The target is a bacterial L-rhamnose mutarotase.

Target sequence: MQKFGQVIRLKPEHYDEYVKAHAEVWPEVLAQIKASHIQNYSIFHHDGLLFAYFEYVGHDFEGDMAAMAADPITQKWWAWMKPMQQPLPEAGEAWWQNMEQVFELN

Starting nanobody, numbered sequentially along the chain: EVQLVESGGGLVQPGGSLRLSCAASGRTFSLFLMGWFRQAPGKGRELVASIIPKNGKAYYPDSVEGRFTISRDNAKRMVYLQMNSLRAEDTAVYYCAAARDVGIPIYFHYWGQGTQVTVSS

Predicted starting complex, target first:
Amino acid sequence: MQKFGQVIRLKPEHYDEYVKAHAEVWPEVLAQIKASHIQNYSIFHHDGLLFAYFEYVGHDFEGDMAAMAADPITQKWWAWMKPMQQPLPEAGEAWWQNMEQVFELN
Amino acid sequence: EVQLVESGGGLVQPGGSLRLSCAASGRTFSLFLMGWFRQAPGKGRELVASIIPKNGKAYYPDSVEGRFTISRDNAKRMVYLQMNSLRAEDTAVYYCAAARDVGIPIYFHYWGQGTQVTVSS
């Protein structure tokens, strides 16, 4: 099992839209996330930042993420979400910035 | 930094075939997830094929599965899209794209200029 912590900026004018959308995430998007072996996926907001946590329990992360990217409904969801977000400068070639895990209690 | 140049587009009849090529320049081509997108007029870009660098496995949406095949040649720094059994709805500009980081979402940071594919009787 791999644990991921990620951060990205949410544009302030999109806060209400983003929160409303995530209260009613499309069923097909949820199904694809589960099919890609993602669990315990949460997104938190504070002071213009979105913090994501999820766990990956599959065997081929690169392959599962590629399968997710090929899903047409997931592509439409991302096309809606990305304009509301702003990658941090240090994210480089990634959309969300991966954070270092500094503590774990099993 | 990566630069991508597509070629091989053109006019083809329904049921026909085309092979698109994407020449990559720059460092570390073998580490990139490569993809083909298409964009019909007035529509958003759609990922129609991707190939992961780790083991070369390919992924497709249902709309093109069985008809399109992505491949890569790391020594030549080339990516190909073989398109068979073409239909009118496959008419679009096709783009080669590259992602270094794999995550949620996958971020295709590098893009070619596109090549036109027209399927018309």
């Amino acid at each position: 099992m791999q644990k991921f912590g990620q951060v990205i900026r949410l544009k302030p004018e999109h806060y209400d839209e983003y929160v409303k959308a995530h209260a009613e995430v499309w069923p097909e998007v949820l199904a694809q996330i589960k099919a890609s072996h993602i669990q315990n996926y949460s997104i938190f907001h504070h002071d213009g930042l979105l913090f994501a946590y999820f766990e990956y329990v599959g065997h081929d992360f690169e392959g599962d993420m590629a399968a997710m990217a090929a899903d047409p409904i997931t592509q439409k969801w991302w096309a809606w979400m990305k304009p509301m977000q702003q990658p941090l400068p240090e994210a480089g070639e990634a959309w969300w910035q991966n954070m270092e895990q500094v503590f774990e209690l099993n | 930094e990566v630069q991508l140049v597509e070629s091989g587009g053109g006019l083809v009849q329904p049921g026909g075939s085309l092979r698109l090529s994407c020449a990559a320049s720059g460092r570390t081509f073998s580490l990139f997830l490569m993809g083909w997108f298409r964009q019909a007029p007035g529509k958003g870009r759609e990922l129609v094929a991707s190939i992961i660098p780790k083991n070369g496995k390919a992924y497709y949406p249902d709309s093109v599965e069985g008809r399109f095949t992505i491949s890569r040649d790391n020594a030549k720094r080339m990516v190909y899209l073989q398109m068979n059994s073409l239909r009118a709805e496959d008419t679009a500009v096709y783009y080669c794209a590259a992602a270094r980081d794999v995550g949620i979402p996958i971020y295709f940071h590098y893009w070619g200029q596109g090549t036109q594919v027209t399927v018309s009787s």

All structures and effects on binding described here were predicted by computer, and none was measured in an experiment.

In round 1, Y59I+I104L+Y107A was predicted to be strongly damaging relative to the starting nanobody, which remained the baseline. In the binder's CDR3, Tyr107 had rested against target Glu93, Ala94 and Trp95, which alanine hardly reached. Leu104 kept a hydrophobic seat by target Phe54, Met65 and Met68, while Ile59 in CDR2 lost target Gly63. Removing the ring at 107 was a plausible cause, although simultaneous changes cannot be judged separately.

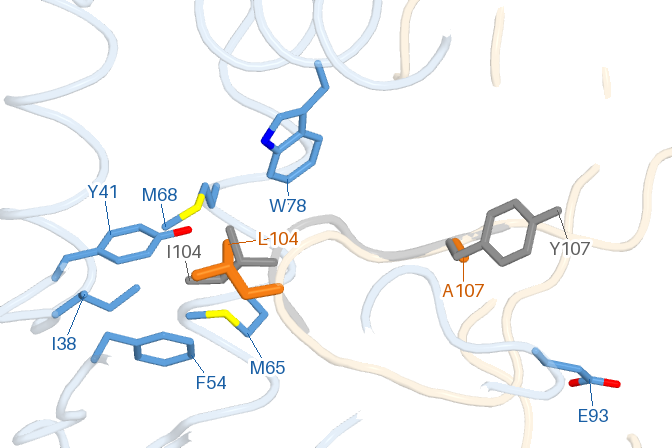
I104L+Y107A near target Phe54, Met65 and Glu93, with old side chains in gray, new ones in orange and target residues in blue. These views use one predicted model apiece and draw its polar contacts as dashes; the description keeps to bonds found in a majority of the models.

Round 2 tried L33F+Y59R+V102T+P105Y, and the prediction was highly deleterious. Binder Pro105 had nestled against target Trp78, Lys82 and Trp95, and binder Val102 against target Glu62 and Met65. Tyrosine may have been too bulky at 105, but no reliable model of the complex emerged to support that idea.

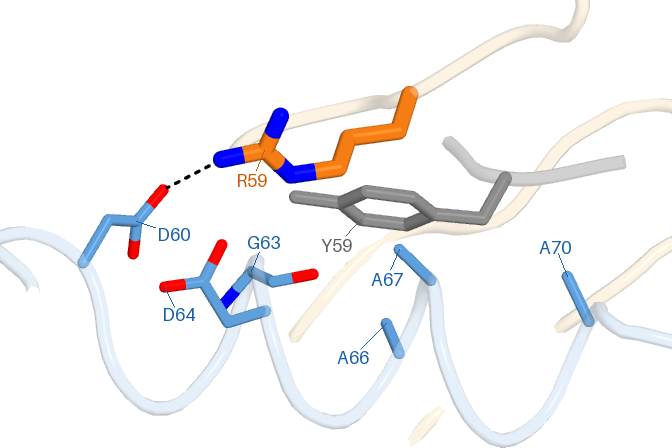
Y59R shown with target Gly63, Ala66 and Ala67.

S50I+I52T+I106A, in round 3, was predicted to be damaging. In CDR2, Ile50 gained contact with target Ala69 and Ala70, and Thr52 hydrogen-bonded to target Glu62. However, shortening Ile106 in CDR3 gave up its packing against target Met65 and Ala69, and framework Leu47 lost a backbone hydrogen bond to target Gln75. These losses apparently outweighed the gains.

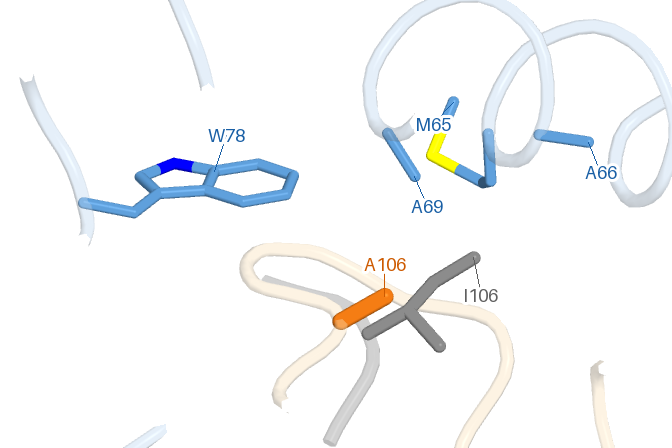
I106A beside target Met65, Ala69 and Trp78.

Round 4 paired two CDR3 changes, D101Y+V102P, with a severely deleterious predicted effect. Binder Asp101 had touched target Ala94, while its neighbor Val102 lay against the target helix bearing Glu62 and Met65. The variant could not be placed on the target with confidence, so its contacts offered no explanation.

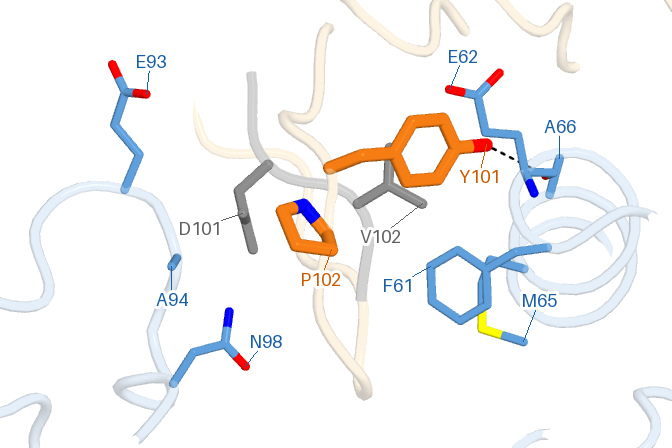
D101Y+V102P with target Glu62, Met65 and Ala94.

For N55S+R100K+Y110W in round 5, the prediction was also strongly damaging. In CDR3, Lys100 formed a salt bridge with target Glu93, but Trp110 lacked the hydrogen bond that tyrosine had made to the same residue. Binder Asp101 and Val102 also lost contacts, and Ser55 in CDR2 had no steady partner. The tyrosine hydroxyl may have mattered more than the new charge pair.

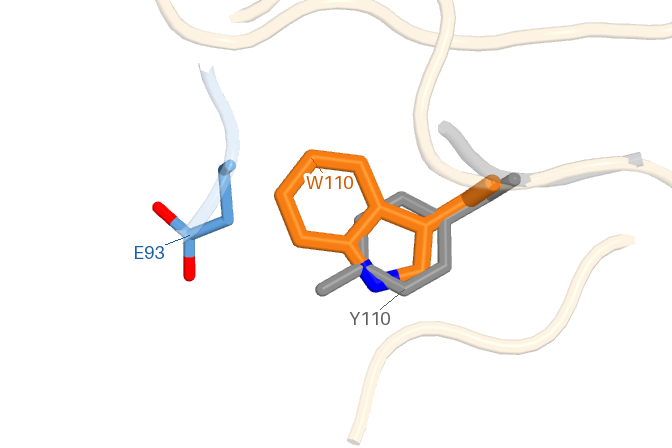
Y110W next to target Glu93.

Round 6 introduced G103R+I104V+I106M into CDR3 and was predicted to be very damaging. Arg103 reached target Ala94, but the shorter Val104 lost target Ile38, and Met106 lost target Met65. The whole nanobody shifted, separating its Ile52 from target Glu62, which suggested that the altered loop no longer fitted in its original orientation.

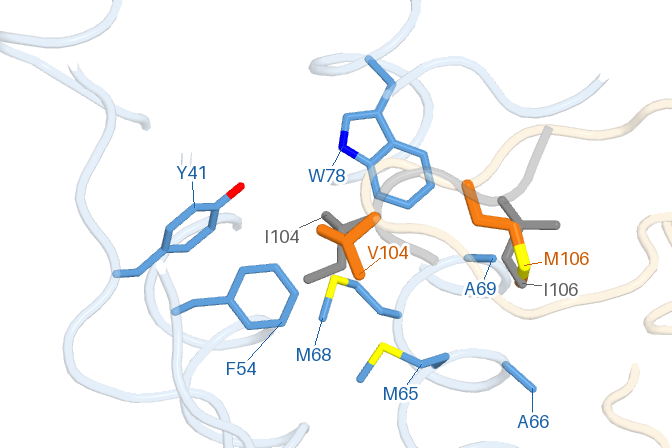
I104V+I106M among target Phe54, Met65, Met68 and Ala69.

In round 7, I104P+Y107N was predicted to be beneficial and became the baseline. Binder Pro104 touched fewer residues than isoleucine had, but retained target Phe54 and Met65. Binder Asn107 stayed against target Glu93, Ala94 and Trp95 and added a hydrogen bond to the Glu93 backbone. Proline restricts backbone motion, so it may have steadied CDR3 while the asparagine amide supplied a polar anchor.

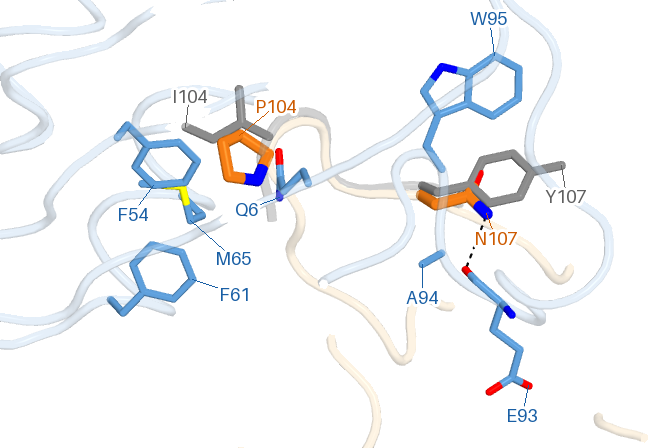
I104P+Y107N with target Phe54, Met65, Glu93 and Trp95.

K54R+V102I+I106Y followed in round 8 and was computed to be highly deleterious. Binder Lys54 had only grazed the target, whereas Val102 and Ile106 both leaned on target Met65. Larger side chains might have crowded that helix, but without a dependable binding geometry this remained a guess.

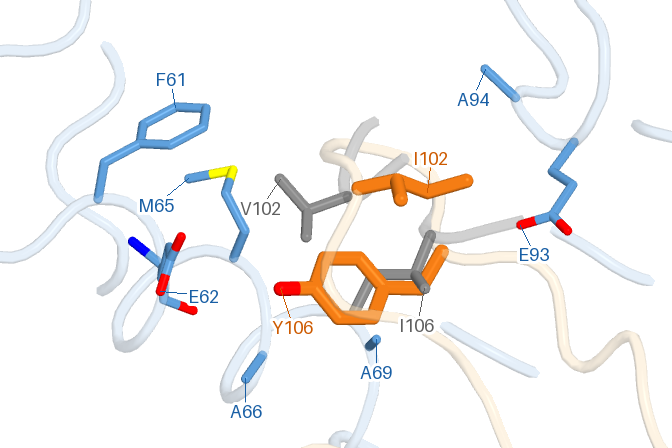
V102I+I106Y near target Phe61, Met65 and Ala69.

Round 9 tested P53V+N107Y+H109D, which was predicted to be neutral and was not kept. The restored binder Tyr107 hydrogen-bonded to the backbone of target Trp78 instead of Glu93, and binder Asp109 formed a salt bridge with target Lys82. In CDR2, Val53 lost proline's contact with target Glu62. The gains and losses seemed to cancel.

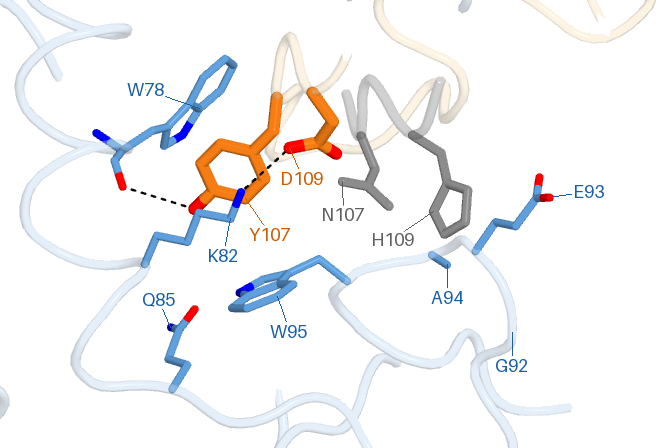
N107Y+H109D beside target Trp78, Lys82 and Glu93.

With R100T+G103S+P105E, round 10 was predicted to be advantageous, and all three CDR3 changes entered the baseline. Glu105 preserved proline's contacts with target Trp78, Lys82 and Trp95 and reached target Trp96 with a hydrogen bond. Glutamate plausibly suited this site because its methylene groups can lie against rings while its carboxylate accepts hydrogen bonds. Thr100 also hydrogen-bonded to target Glu93, where arginine had only packed, and Ser103 made little contact, so the credit could not go to one change.

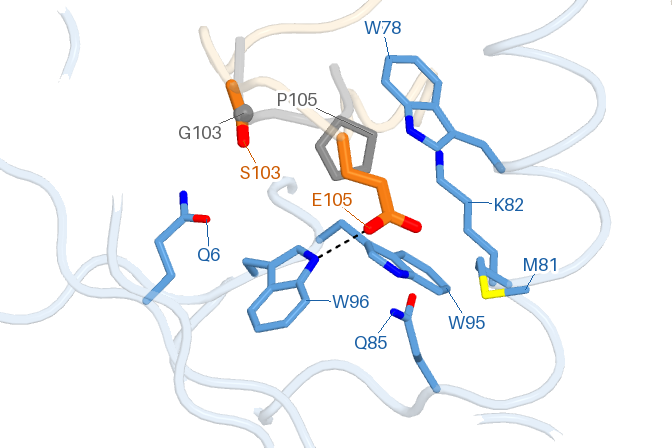
G103S+P105E with target Gln6, Trp78, Lys82 and Trp96.

Round 11 brought S103N+P104Y+E105H+H109Y, a set predicted to be severely damaging. Binder Tyr104 and His105 were well engaged, hydrogen-bonding to target Tyr41 and Trp78 respectively. Elsewhere, though, binder Leu33, Ile52 and Tyr59 lost interactions with target Ala66, Glu62 and Gly63. Larger rings in CDR3 may have been accommodated at the expense of the other two loops.

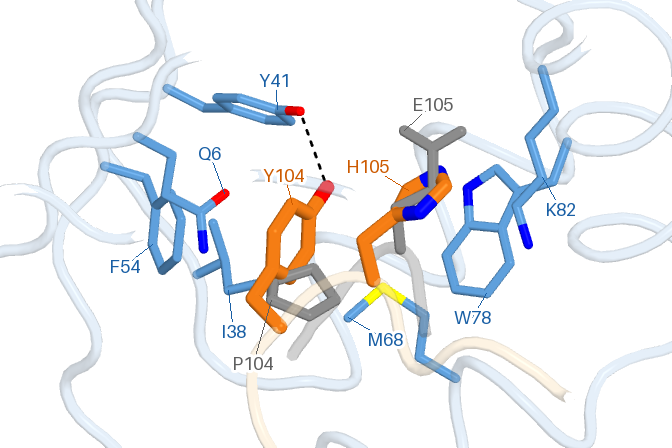
P104Y+E105H among target Tyr41, Phe54, Trp78 and Lys82.

In round 12, F29S+A58G+V102P+H109Y was predicted to be beneficial and was carried forward. Ser29 in CDR1 and Gly58 in CDR2 had no steady target contact, and in CDR3, Pro102 and Tyr109 kept their predecessors' partners. The benefit may therefore have been indirect: binder Lys54 gained a salt bridge to target Glu62, and framework Leu47 regained target Ala69. Both V102P and H109Y had appeared in damaging sets, a reminder that a poor combination does not condemn each member.

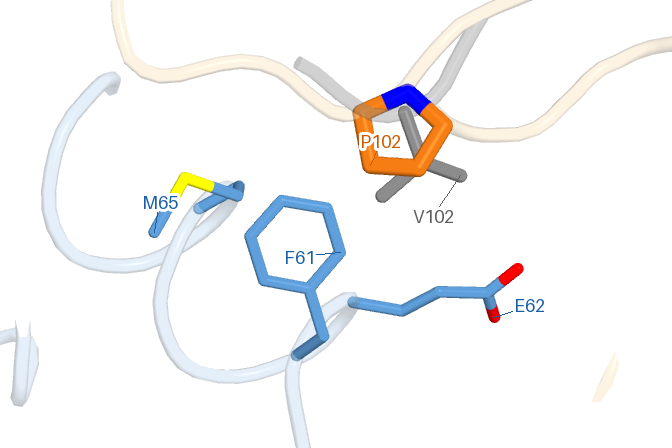
V102P against target Phe61, Glu62 and Met65.

The prediction for round 13, K54F+E105W+N107W, was strongly deleterious. Phenylalanine at binder position 54 abolished the salt bridge to target Glu62. Binder Trp105 packed broadly and hydrogen-bonded to target Tyr41, but sacrificed glutamate's salt bridge to target Lys82 and its hydrogen bonds to target Gln85 and Trp96. Added aromatic surface apparently could not replace these polar pairings.

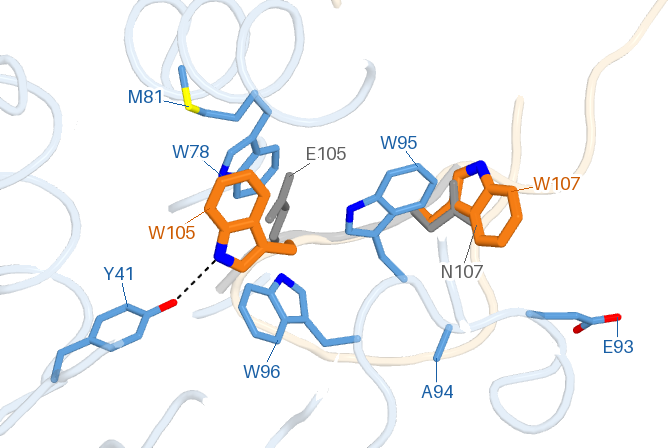
E105W+N107W near target Tyr41, Trp78, Trp95 and Trp96.

Y59W+N107W, in round 14, was predicted to be tolerated, with no clear gain, and the baseline stood. Binder Trp107 exchanged the hydrogen bond to the target Glu93 backbone for wider packing that included target Pro87. Binder Trp59 traded target Gly63 for Ala70. Since tryptophan was acceptable at 107 here, the previous round's damage more likely arose at 54 or 105.

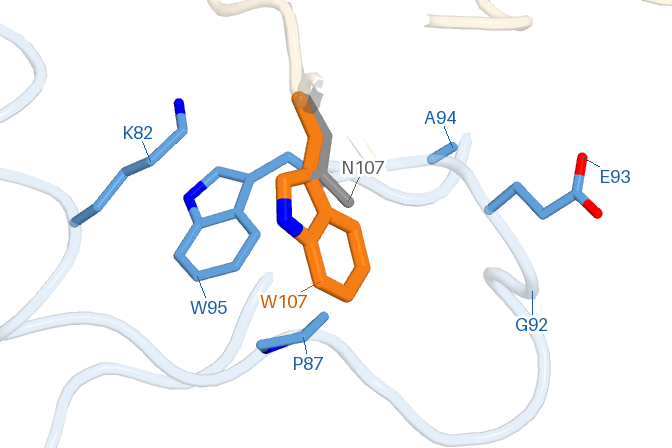
N107W beside target Pro87, Glu93 and Trp95.

Round 15 made the changes D101E+F108H, predicted to be very deleterious. In CDR3, Glu101 still touched target Ala94, and His108 met target Glu93, whereas phenylalanine had brushed target Ala69 and Gln75. Binder Pro104 lost its backbone hydrogen bond to target Trp78, and binder Glu1 came close to target Glu93. Loop distortion and repulsion between like charges could both have contributed.

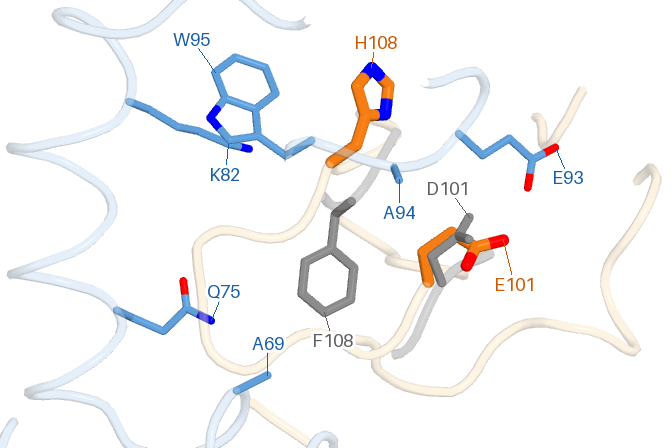
D101E+F108H with target Ala69, Gln75, Glu93 and Ala94.

In round 16, Y59R+D101P was predicted to be damaging. Binder Arg59 stayed on target Ala66 and Ala67 and hydrogen-bonded to the backbone of target Gly63, while binder Pro101 kept target Ala94. Binder Leu47, Ile52 and Pro61 lost contacts, but the same losses had been tolerated in round 14, so the contacts did not explain this outcome.

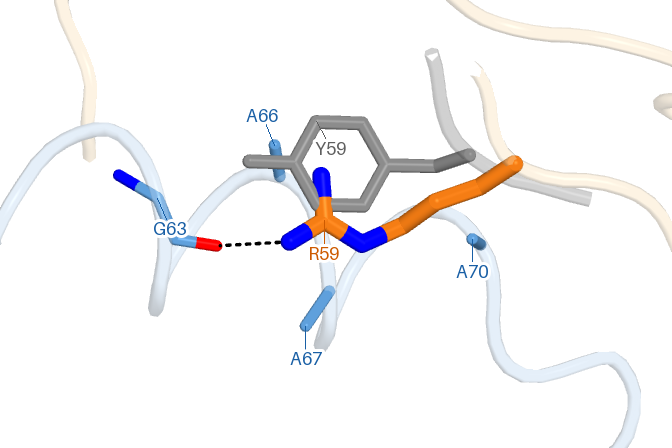
Y59R along target Gly63, Ala66, Ala67 and Ala70.

Round 17 tried F32G+L33F+Y110G, and its predicted effect was severely deleterious. In CDR1, Gly32 gave up target Glu62 and Ala66, although Phe33 now covered both. Binder Gly110 lost tyrosine's packing and hydrogen bond with target Glu93, and the salt bridge from binder Arg27 to that glutamate also disappeared. As in round 5, disturbing the contacts around target Glu93 was a likely cost.

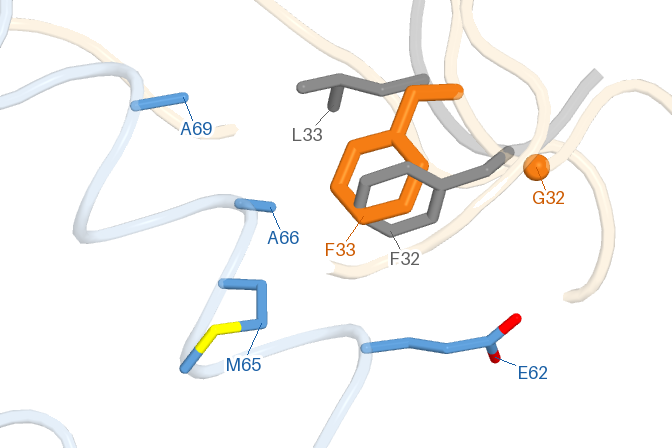
F32G+L33F near target Glu62, Met65 and Ala66.

The best design was the baseline set in round 12, which was predicted to bind far better than the starting nanobody. It combined I104P+Y107N, R100T+G103S+P105E and F29S+A58G+V102P+H109Y.

Final sequence: EVQLVESGGGLVQPGGSLRLSCAASGRTSSLFLMGWFRQAPGKGRELVASIIPKNGKGYYPDSVEGRFTISRDNAKRMVYLQMNSLRAEDTAVYYCAAATDPSPEINFYYWGQGTQVTVSS

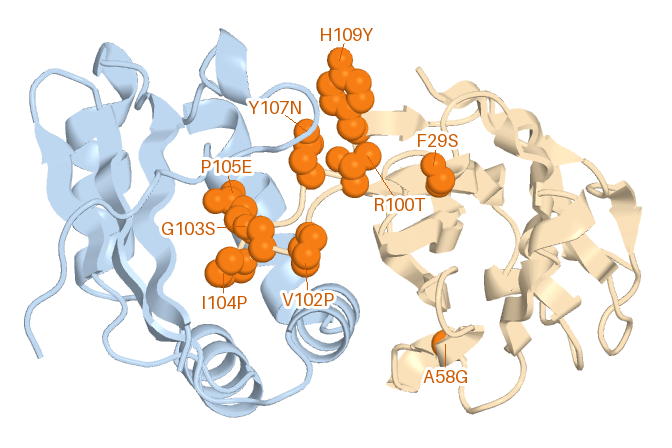
The whole final complex, with the target in pale blue, the binder in pale orange and side chains that differ from the start as orange spheres.

For this target, the predictions favored an interface carried mainly by CDR3. They preferred compact prolines at binder positions 102 and 104, against the hydrophobic surface formed by target Phe54, Phe61 and Met65, with isoleucine retained at 106. At 105 they favored glutamate, paired with target Lys82, Gln85 and Trp96. Around target Glu93, the preferred binder residues were Thr100, Asn107 and a hydrogen-bonding Tyr110, although 107 also accepted tyrosine or tryptophan. Outside CDR3, the best model paired Lys54 with target Glu62 and laid aromatic residues at 32 and 59 along the same helix.

The predictions disfavored sets that put aromatic rings at binder positions 104 or 105, cut 107 back to alanine, or replaced Lys54, Asp101, Ile106 or Tyr110. Because every change was tested alongside others, these preferences are inferences from combinations.